# Substitutions in a minibinder against 4-hydroxy-tetrahydrodipicolinate synthase 1

The target was 4-hydroxy-tetrahydrodipicolinate synthase 1 from Streptomyces coelicolor. All structures and binding effects here were computed, not measured.

Target sequence: MTTDDDSAPFGRSLCAMVTPFTGSGALDLDGAQRLADRLVARGCDGLVLSGTTGESPTTTDAEKAALVTAVREAVGDRAALVAGVGTADTRHTVELALAAEKAGADGLLVVAPYYSRPPQDALEAHFREVADASGLPVMLYDIPGRTGTRIEPDTVVRLAAHPRIVAVKDCAYDLLGTQKVLSRTGLAYYAGCDEQILPLYAIGAAGYVSTVANVVPELFRAVLDAFDAGDTGRAALLQRRAVPLVESMMAAGLPGTVTAKALLGALGLPAGPVRAPLRSADRETTAGLLAAYGELAADAGQSQA

Starting binder, 71 residues: MSEADREYLEAVRRGLSVLQSTHERFRRRIGEADSPEERKAVRRRMRRVLRAMRLPPEVRAIVERWIEELD

Predicted structure:
């Protein structure tokens, strides 16, 4: 599957990839390459590097660039690489965007500036400056629950006039707002919350950026494939079967970075520790995650019909 | 000239400017490539990037001709 469909500029099935660290906490480029290759082989069209799940706040600029380069080497042209470059500082975001372009990314994930809560016109100017600075297409990242700053639908509509602003990673939980933008623009919406994947796809989203995909990369691809085949009953069933895992990874009080790395480690896959101020999951939490994972795997064995 | 016509012409001008700057950036990268394999990889990334952009039809037509020349 290629990523040259203009209705899905980065493909449809994207993973918010974790950033593997060694036992000593250093960047694990070999682990990142092995994980990236596995994710692509098992159905990811694209990988988002150094996003929220990739621990962007605690990785250095050099580490972010090295990760893009290493993953490009491992996956070649088989997947789109979207580099997380957003910070609360426009100048720093531009620097990261240029470094990601040089390192071999295909696109940029630009989270709204966090903490400072700029007004919408300043926010618009920020995104335009980033989009003007590099040659790469931009996925806006709207996640007010983490940033304290909403990218309002009218602001998104105005930003869509920029040819490099092509997509939105949607974590706003504003279904009406999303529909207003889709009705007025050609932007590609990506569900950024795993429980919203099928609902958003059904109203015209291009795909998803999933944290759960780190562990089960084929899961939500199967949902989209069933929907595209017209088997909406199966799509709904597969989405619903994911609920225990999605709940345990994303809604039980720990960040998805922590739960994804706990599961990957328990499965013998590259992950390593998280960096402070995050803390690794304990044994009890990991056991619960494994139980939810195992239940999903058993259901997959039953869904051959 | 109507307001809709002015808005459309401005969209075309923005698209051409973005396309020009994107093309210049990739041309520079092709010139910096150390091997035929690197040049092929840069061309494939350029194609992906150009196709991802949202452009008015006249500008899209230019992009599609450029993509054909890369192949």
């Amino acid at each position: 599957m290629t990523t040259d469909d203009d209705s899905a500029p980065f493909g449809r099935s994207l993973c918010a990839m974790v950033t593997p660290f060694t036992g000593s906490g250093a960047l694990d480029l070999d682990g990142a390459q092995r994980l990236a290759d596995r994710l692509v082989a098992r159905g990811c069209d694209g990988l988002v590097l150094s996003g929220t799940t990739g621990e962007s706040p605690t990785t250095t600029d050099a580490e972010k660039a090295a990760l893009v380069t290493a993953v490009r080497e491992a996956v070649g042209d088989r997947a789109a690489l979207v580099a997380g470059v957003g910070t609360a500082d426009t100048r720093h975001t531009v620097e990261l965007a240029l470094a990601a372009e040089k390192a071999g990314a295909d696109g940029l994930l630009v989270v709204a500036p966090y903490y400072s809560r700029p007004p919408q016109d300043a926010l618009e100017a920020h995104f335009r400056e980033v989009a003007d600075a590099s040659g790469l297409p931009v996925m806006l990242y709207d996640i007010p629950g983490r940033t304290g700053t909403r990218i309002e639908p009218d602001t998104v509509v105005r930003l869509a006039a920029h040819p490099r602003i092509v997509a939105v990673k949607d974590c706003a939980y504003d279904l009406l707002g999303t529909q207003k933008v889709l009705s007025r623009t050609g932007l590609a919406y990506y569900a950024g919350c795993d429980e919203q994947i099928l609902p958003l796809y059904a109203i015209g989203a291009a795909g998803y950026v999933s944290t759960v995909a780190n562990v089960v990369p084929e899961l939500f691809r199967a949902v989209l494939d069933a929907f595209d085949a017209g088997d909406t009953g199966r799509a709904a069933l597969l989405q619903r079967r994911a609920v225990p895992l999605v709940e345990s990874m994303m809604a039980a009080g720990l960040p998805g970075t922590v739960t994804a790395k706990a599961l990957l480690g328990a499965l013998g896959l590259p992950a390593g520790p998280v960096r402070a101020p995050l803390r690794s999951a304990d044994r009890e939490t990991t056991a619960g995650l494994l139980a939810a994972y195992g239940e999903l795997a058993a259901d997959a064995g039953q869904s051959q019909a | 000239m109507s307001e809709a016509d002015r808005e459309y012409l401005e969209a075309v001008r923005r698209g051409l400017s973005v396309l020009q700057s994107t093309h210049e950036r990739f041309r520079r990268r092709i010139g910096e490539a150390d091997s035929p394999e690197e040049r092929k990889a840069v061309r494939r990334r350029m194609r992906r990037v150009l196709r991802a952009m949202r452009l008015p039809p006249e500008v899209r037509a230019i992009v599609e001709r450029w993509i054909e020349e890369l192949d």

The binder lay across a largely loop-built surface. Its first helix met target Glu101 and Arg164, its second ran from Asp77 and Asp106 to Leu136 and Pro137, and the following loop lay against Pro163. Each candidate was built on the incumbent, the best design so far. Substituted positions always belong to the binder, and their contact partners to the target.

## 1. V49S and R54Y

Val49, in the second helix, packed on Leu136 and Pro137. Loop residue Arg54 rested on Val166, Gly186 and Leu187, its backbone hydrogen-bonded to Pro163. The candidate showed a large predicted loss in affinity. Ser49 traded its packing for a hydrogen bond to the Gly135 backbone, while Tyr54 kept the backbone bond but packed only on Gly186. Lost nonpolar contact probably hurt.

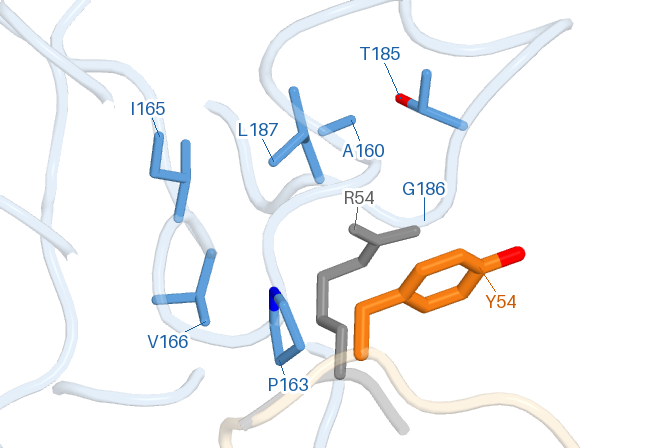
R54Y is shown near target Pro163, Val166 and Gly186, with the old side chain gray, the new one orange and target residues blue. Dashes in these pictures mark polar contacts in a single prediction; the description keeps to bonds found in a majority of the models.

## 2. R25H and R44Y

Arg25, in the first helix, formed a salt bridge with Glu101 and touched Ala133 and Ser134. Arg44, in the second, paired with Asp77. In silico, affinity declined steeply. The binder could not be placed reliably, perhaps because neither replacement supplied a dependable positive charge.

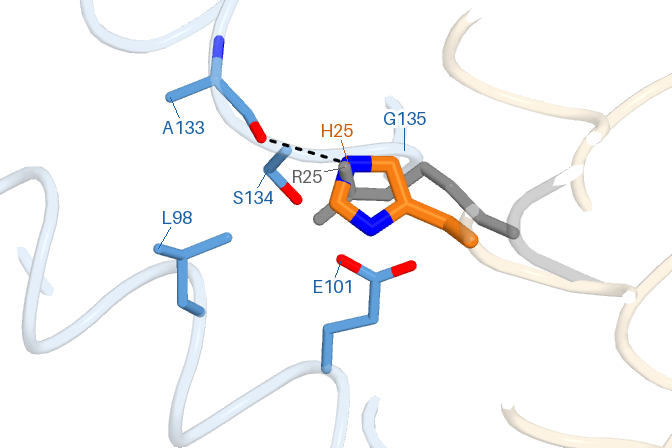
R25H is shown near target Glu101, Ala133 and Ser134.

## 3. R14P and R51K

Arg14, in the first helix, grazed Ala161 and Pro163; Arg51, in the second, brushed Asp6. The substitutions left the predicted hold much looser, with no trustworthy binding position. Such faint contacts hardly explained this, but proline may have disrupted the helix.

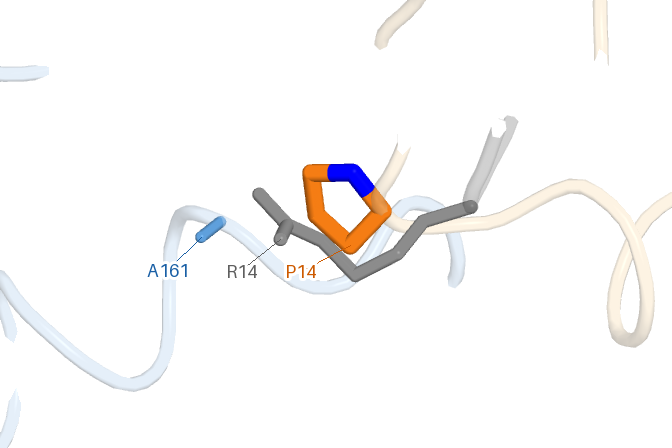
R14P is shown near target Ala161.

## 4. R25Y and R51F

Aromatic rings replaced Arg25, the partner of Glu101, and Arg51, at the edge near Asp6. Predicted affinity was severely compromised. The docking was uncertain, and loss of the Glu101 salt bridge was again a plausible contributor.

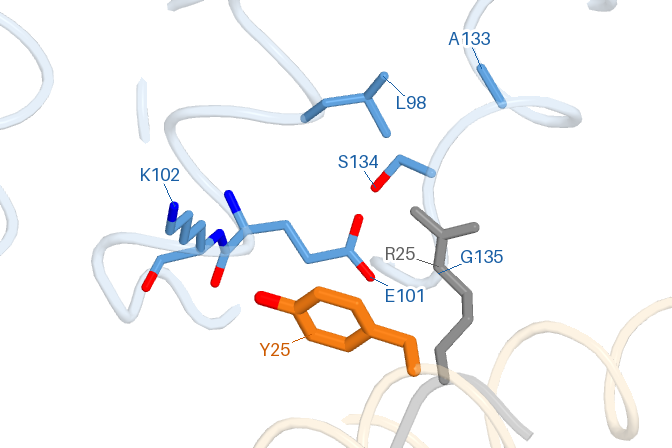
R25Y is shown near target Glu101, Lys102 and Ser134.

## 5. T22W and V49T

Thr22, in the first helix, hydrogen-bonded to Arg164, and Val49 covered Leu136 and Pro137. The model expected binding to fall sharply. Trp22 found no stable partner, and the backbone of binder Val18 lost its bond to Arg164. Thr49 kept valine's contacts, so disturbance around Arg164 seemed likely, though added polarity at 49 could also have mattered.

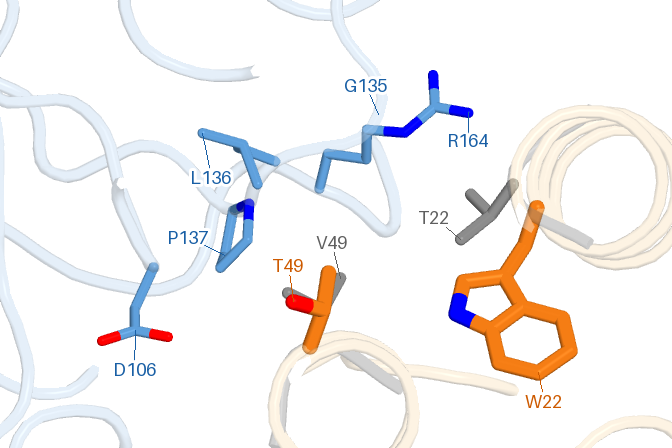
V49T and T22W are shown with target Leu136, Pro137 and Arg164.

## 6. T22S and R29F

Thr22 bonded to Arg164, while Arg29, further along the first helix, bonded to the Glu101 backbone. Predicted affinity improved, and this candidate became the incumbent. Ser22 preserved the hydrogen bond, and Phe29 packed on Glu101 and Lys102, whose side-chain carbons can support a ring. Binder Arg45 gained bonds to the Glu101 and Ala105 backbones and no longer crowded the like-charged target Arg72. These changes plausibly helped, but neither substitution was tested alone.

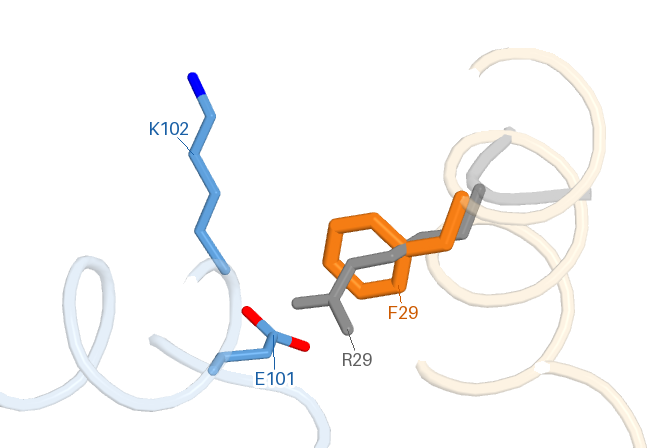
R29F is shown beside target Glu101 and Lys102.

## 7. R14K and S22A

In the incumbent, Arg14 bonded to the Ala161 backbone and Ser22 to Arg164. The candidate reached rough parity in predicted affinity and was not kept. Lys14 formed a salt bridge with Asp132 and packed on His162 and Pro163. Ala22 only skimmed Arg164, which also lost contacts with binder Val18 and Met53. Gains and losses may have cancelled.

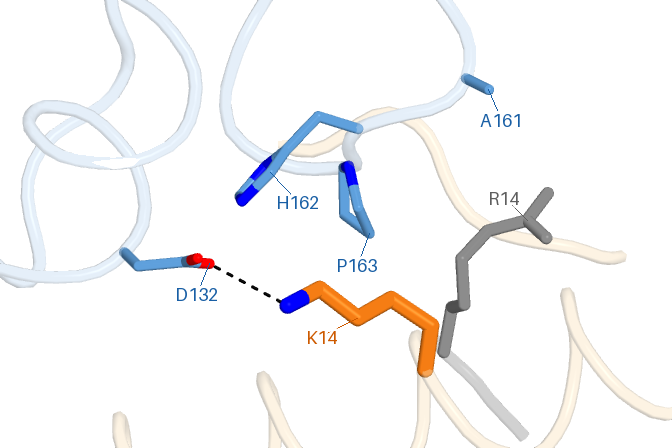
R14K is shown near target Asp132, His162 and Pro163.

## 8. R14F and V18Q

Arg14 reached the Ala161 backbone, and Val18, a turn later, packed on Pro163 and Arg164. Computed affinity declined greatly, and no credible complex emerged. Phenylalanine could not donate arginine's hydrogen bond, and polar glutamine probably suited the proline surface poorly.

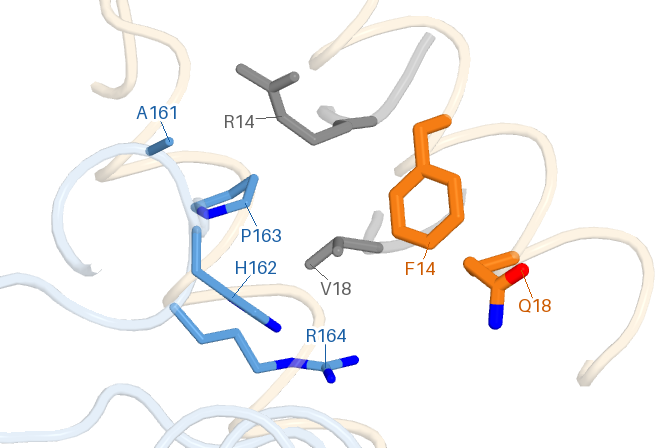
V18Q and R14F are superimposed on the earlier design's pose near target Ala161, Pro163 and Arg164.

## 9. R54A and L55Y

Arg54 bonded to the Ala160 and Pro163 backbones and lay on Val166 and Gly186; its loop neighbour Leu55 touched Pro163. The modelled hold became far looser, and the placement unreliable. Alanine removed most of the side chain's reach, while tyrosine may have crowded Pro163.

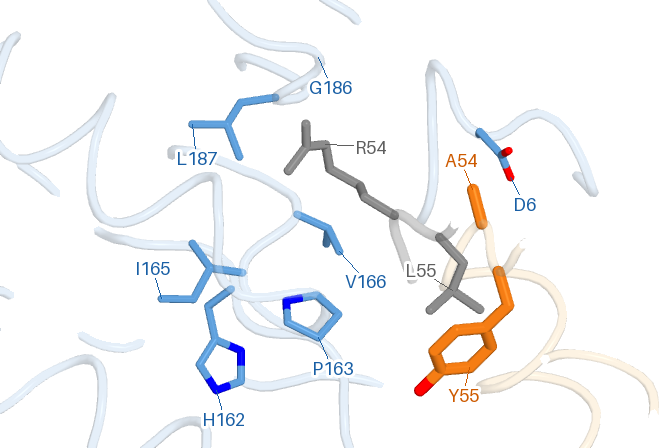
R54A and L55Y are shown near target Pro163, Val166 and Gly186.

## 10. R25E and R54M

Arg25 paired with Glu101, and Arg54 spanned Ala160 to Gly186. Predicted affinity was badly compromised, with no dependable docking. Glutamate would be expected to repel Glu101, and methionine, although long, lacked arginine's hydrogen-bonding tip.

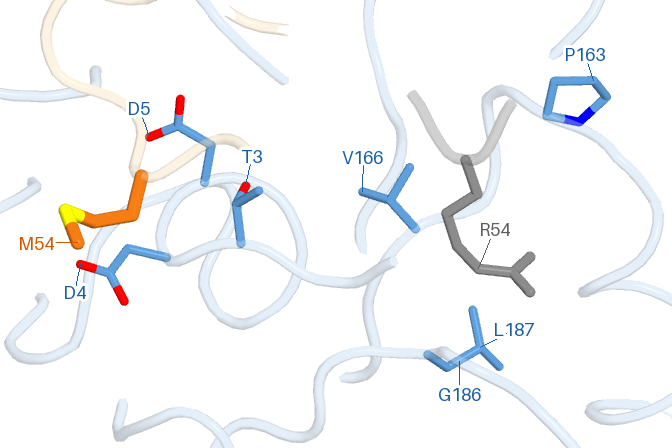
R54M is superimposed on the earlier design's pose near target Pro163, Val166 and Gly186.

## 11. M46Y and L50I

Met46 and Leu50, both in the second helix, had no persistent target contacts. The model expected binding to rise, and this candidate became the incumbent. Neither Tyr46 nor Ile50 engaged the target steadily, so contacts did not explain the gain. Better packing within the binder was one possibility.

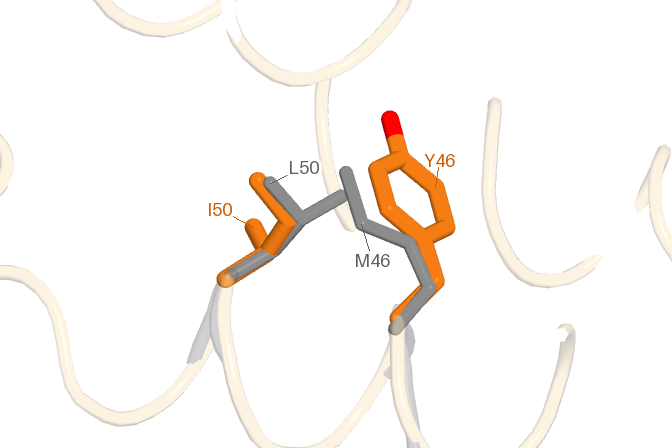
M46Y and L50I are shown with no target residue close enough to draw.

## 12. F29M and R54A

Phe29 lay on Glu101 and Lys102, while Arg54 bonded to Ala160 and Pro163 and covered Val166, Gly186 and Leu187. Predicted affinity dropped steeply. Met29 made no lasting contact, and Ala54 retained only the backbone bond to Pro163. Binder Arg48 also lost its salt bridge with Asp77, despite gaining other contacts. The vacated surfaces probably accounted for much of the loss.

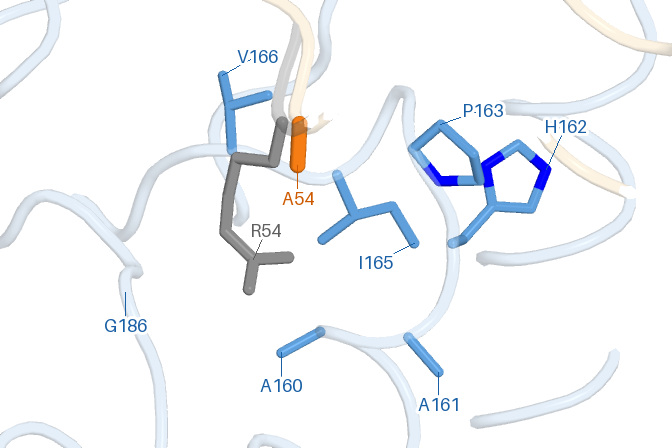
R54A is shown near target Ala160, Pro163 and Val166.

## 13. S22T and M53F

Ser22 bonded to Arg164, on which loop residue Met53 also packed. Predicted affinity roughly matched the incumbent, which stayed. Thr22 kept that bond and added contact with Gly135, while Phe53 extended onto Leu136 and Pro137. Binder Arg54 exchanged its Pro163 bond for one to Ile165, and Arg14 released Ala161. The extra packing may have been offset by these shifts.

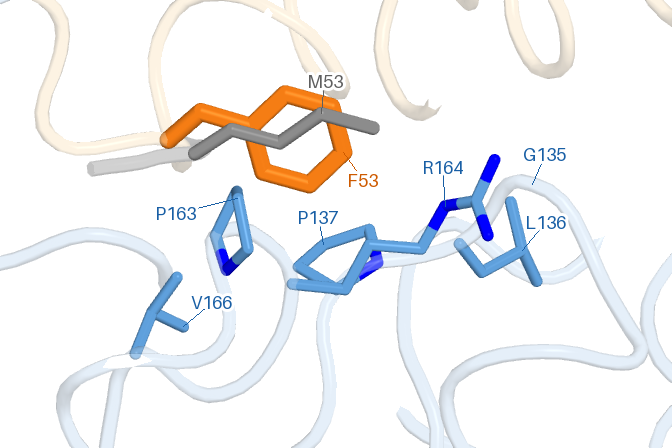
M53F is shown near target Leu136, Pro137 and Arg164.

## 14. R25E and V49I

Arg25 paired with Glu101, and Val49 sat against Asp106, Leu136 and Pro137. In silico, affinity declined sharply. Glu25 brought a negative charge close to Glu101, while Ile49 still touched Leu136 and Pro137 but not Asp106. Repulsion was the likelier cause, although isoleucine's share remained unknown.

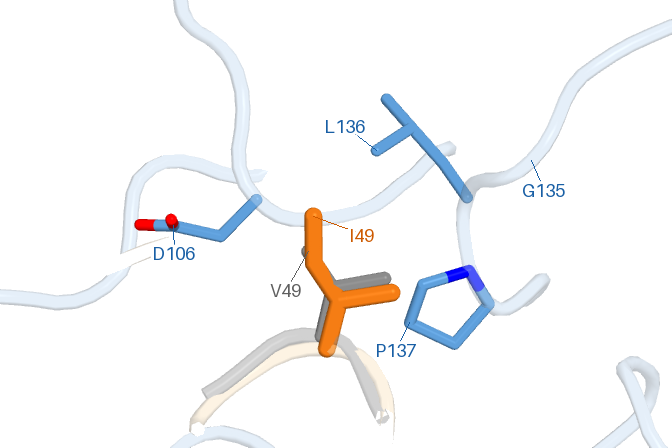
V49I is shown near target Asp106, Leu136 and Pro137.

## 15. R25Q and R54T

Neutral polar residues replaced Arg25, at Glu101 and Ser134, and Arg54, at the surface around Val166. The predicted hold loosened greatly, and the binder's position was unresolved. Glutamine could not form the salt bridge, and threonine was probably too short to replace arginine.

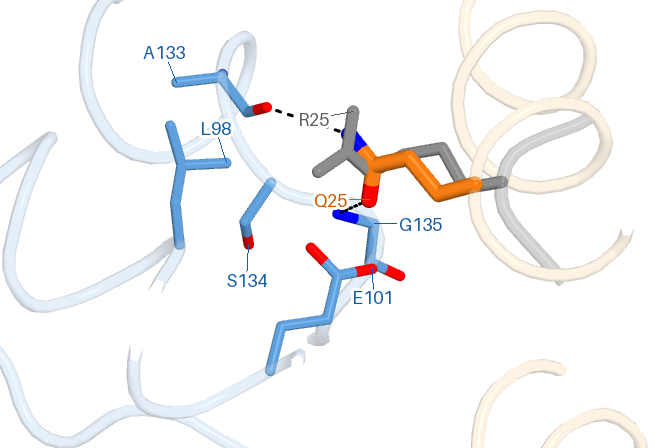
R25Q is shown near target Glu101, Ala133 and Ser134.

## 16. R44M and R45L

Arg44 paired with Asp77; Arg45 bonded to the Glu101 and Ala105 backbones and packed on Gly104. Predicted affinity was heavily compromised, and no convincing arrangement appeared. The nonpolar replacements offered neither charge nor side-chain hydrogen bonds, which this polar patch likely needed.

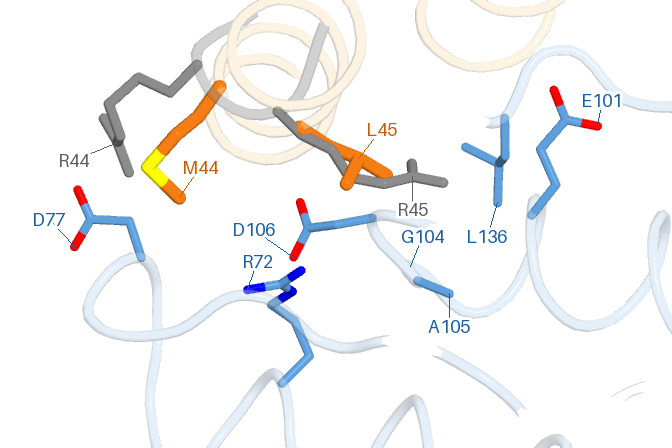
R45L and R44M are shown near target Asp77, Glu101 and Ala105.

## The final design

Candidate 11 was the best overall, carrying T22S, R29F, M46Y and L50I. It was predicted to bind far better than the start, with a confidently modelled interface.

Final sequence: MSEADREYLEAVRRGLSVLQSSHERFRRFIGEADSPEERKAVRRRYRRVIRAMRLPPEVRAIVERWIEELD

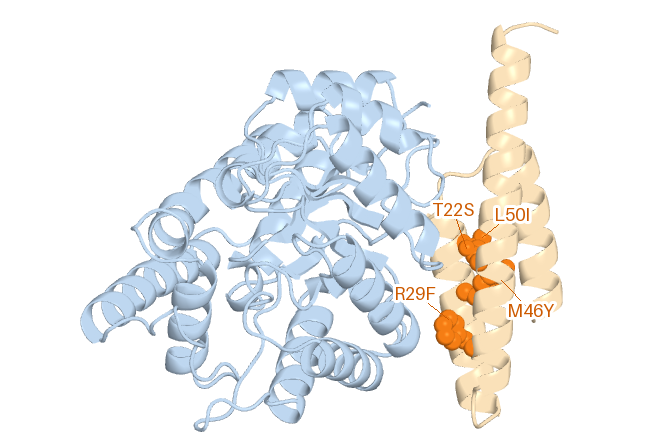
The final complex is shown with the target pale blue, the binder pale orange and the changed side chains as orange spheres.

## What the target favored

The predictions favored arginine at binder position 25 for target Glu101, at 44 for Asp77, at 45 for the Glu101 and Ala105 backbones, and at 54 for the surface from Ala160 to Leu187. Arg48, never substituted, paired with Asp77 and Asp106.

Among these charges, the models favored compact nonpolar Val18 against Pro163, Val49 against Leu136 and Pro137, and a ring at 29 over Glu101 and Lys102. Target Arg164 took hydrogen bonds from binder Ser21 and a small residue at 22, serine or threonine. Tyr46 and Ile50 were favored together despite lacking steady target contact, while lysine at 14 and phenylalanine at 53 appeared tolerable.

Because substitutions came in pairs, single-position preferences remained inferences. The predictions argued against negative charge facing Glu101, replacing Arg54, bulk at 22, polar residues at 18 or 49, and proline within the first helix.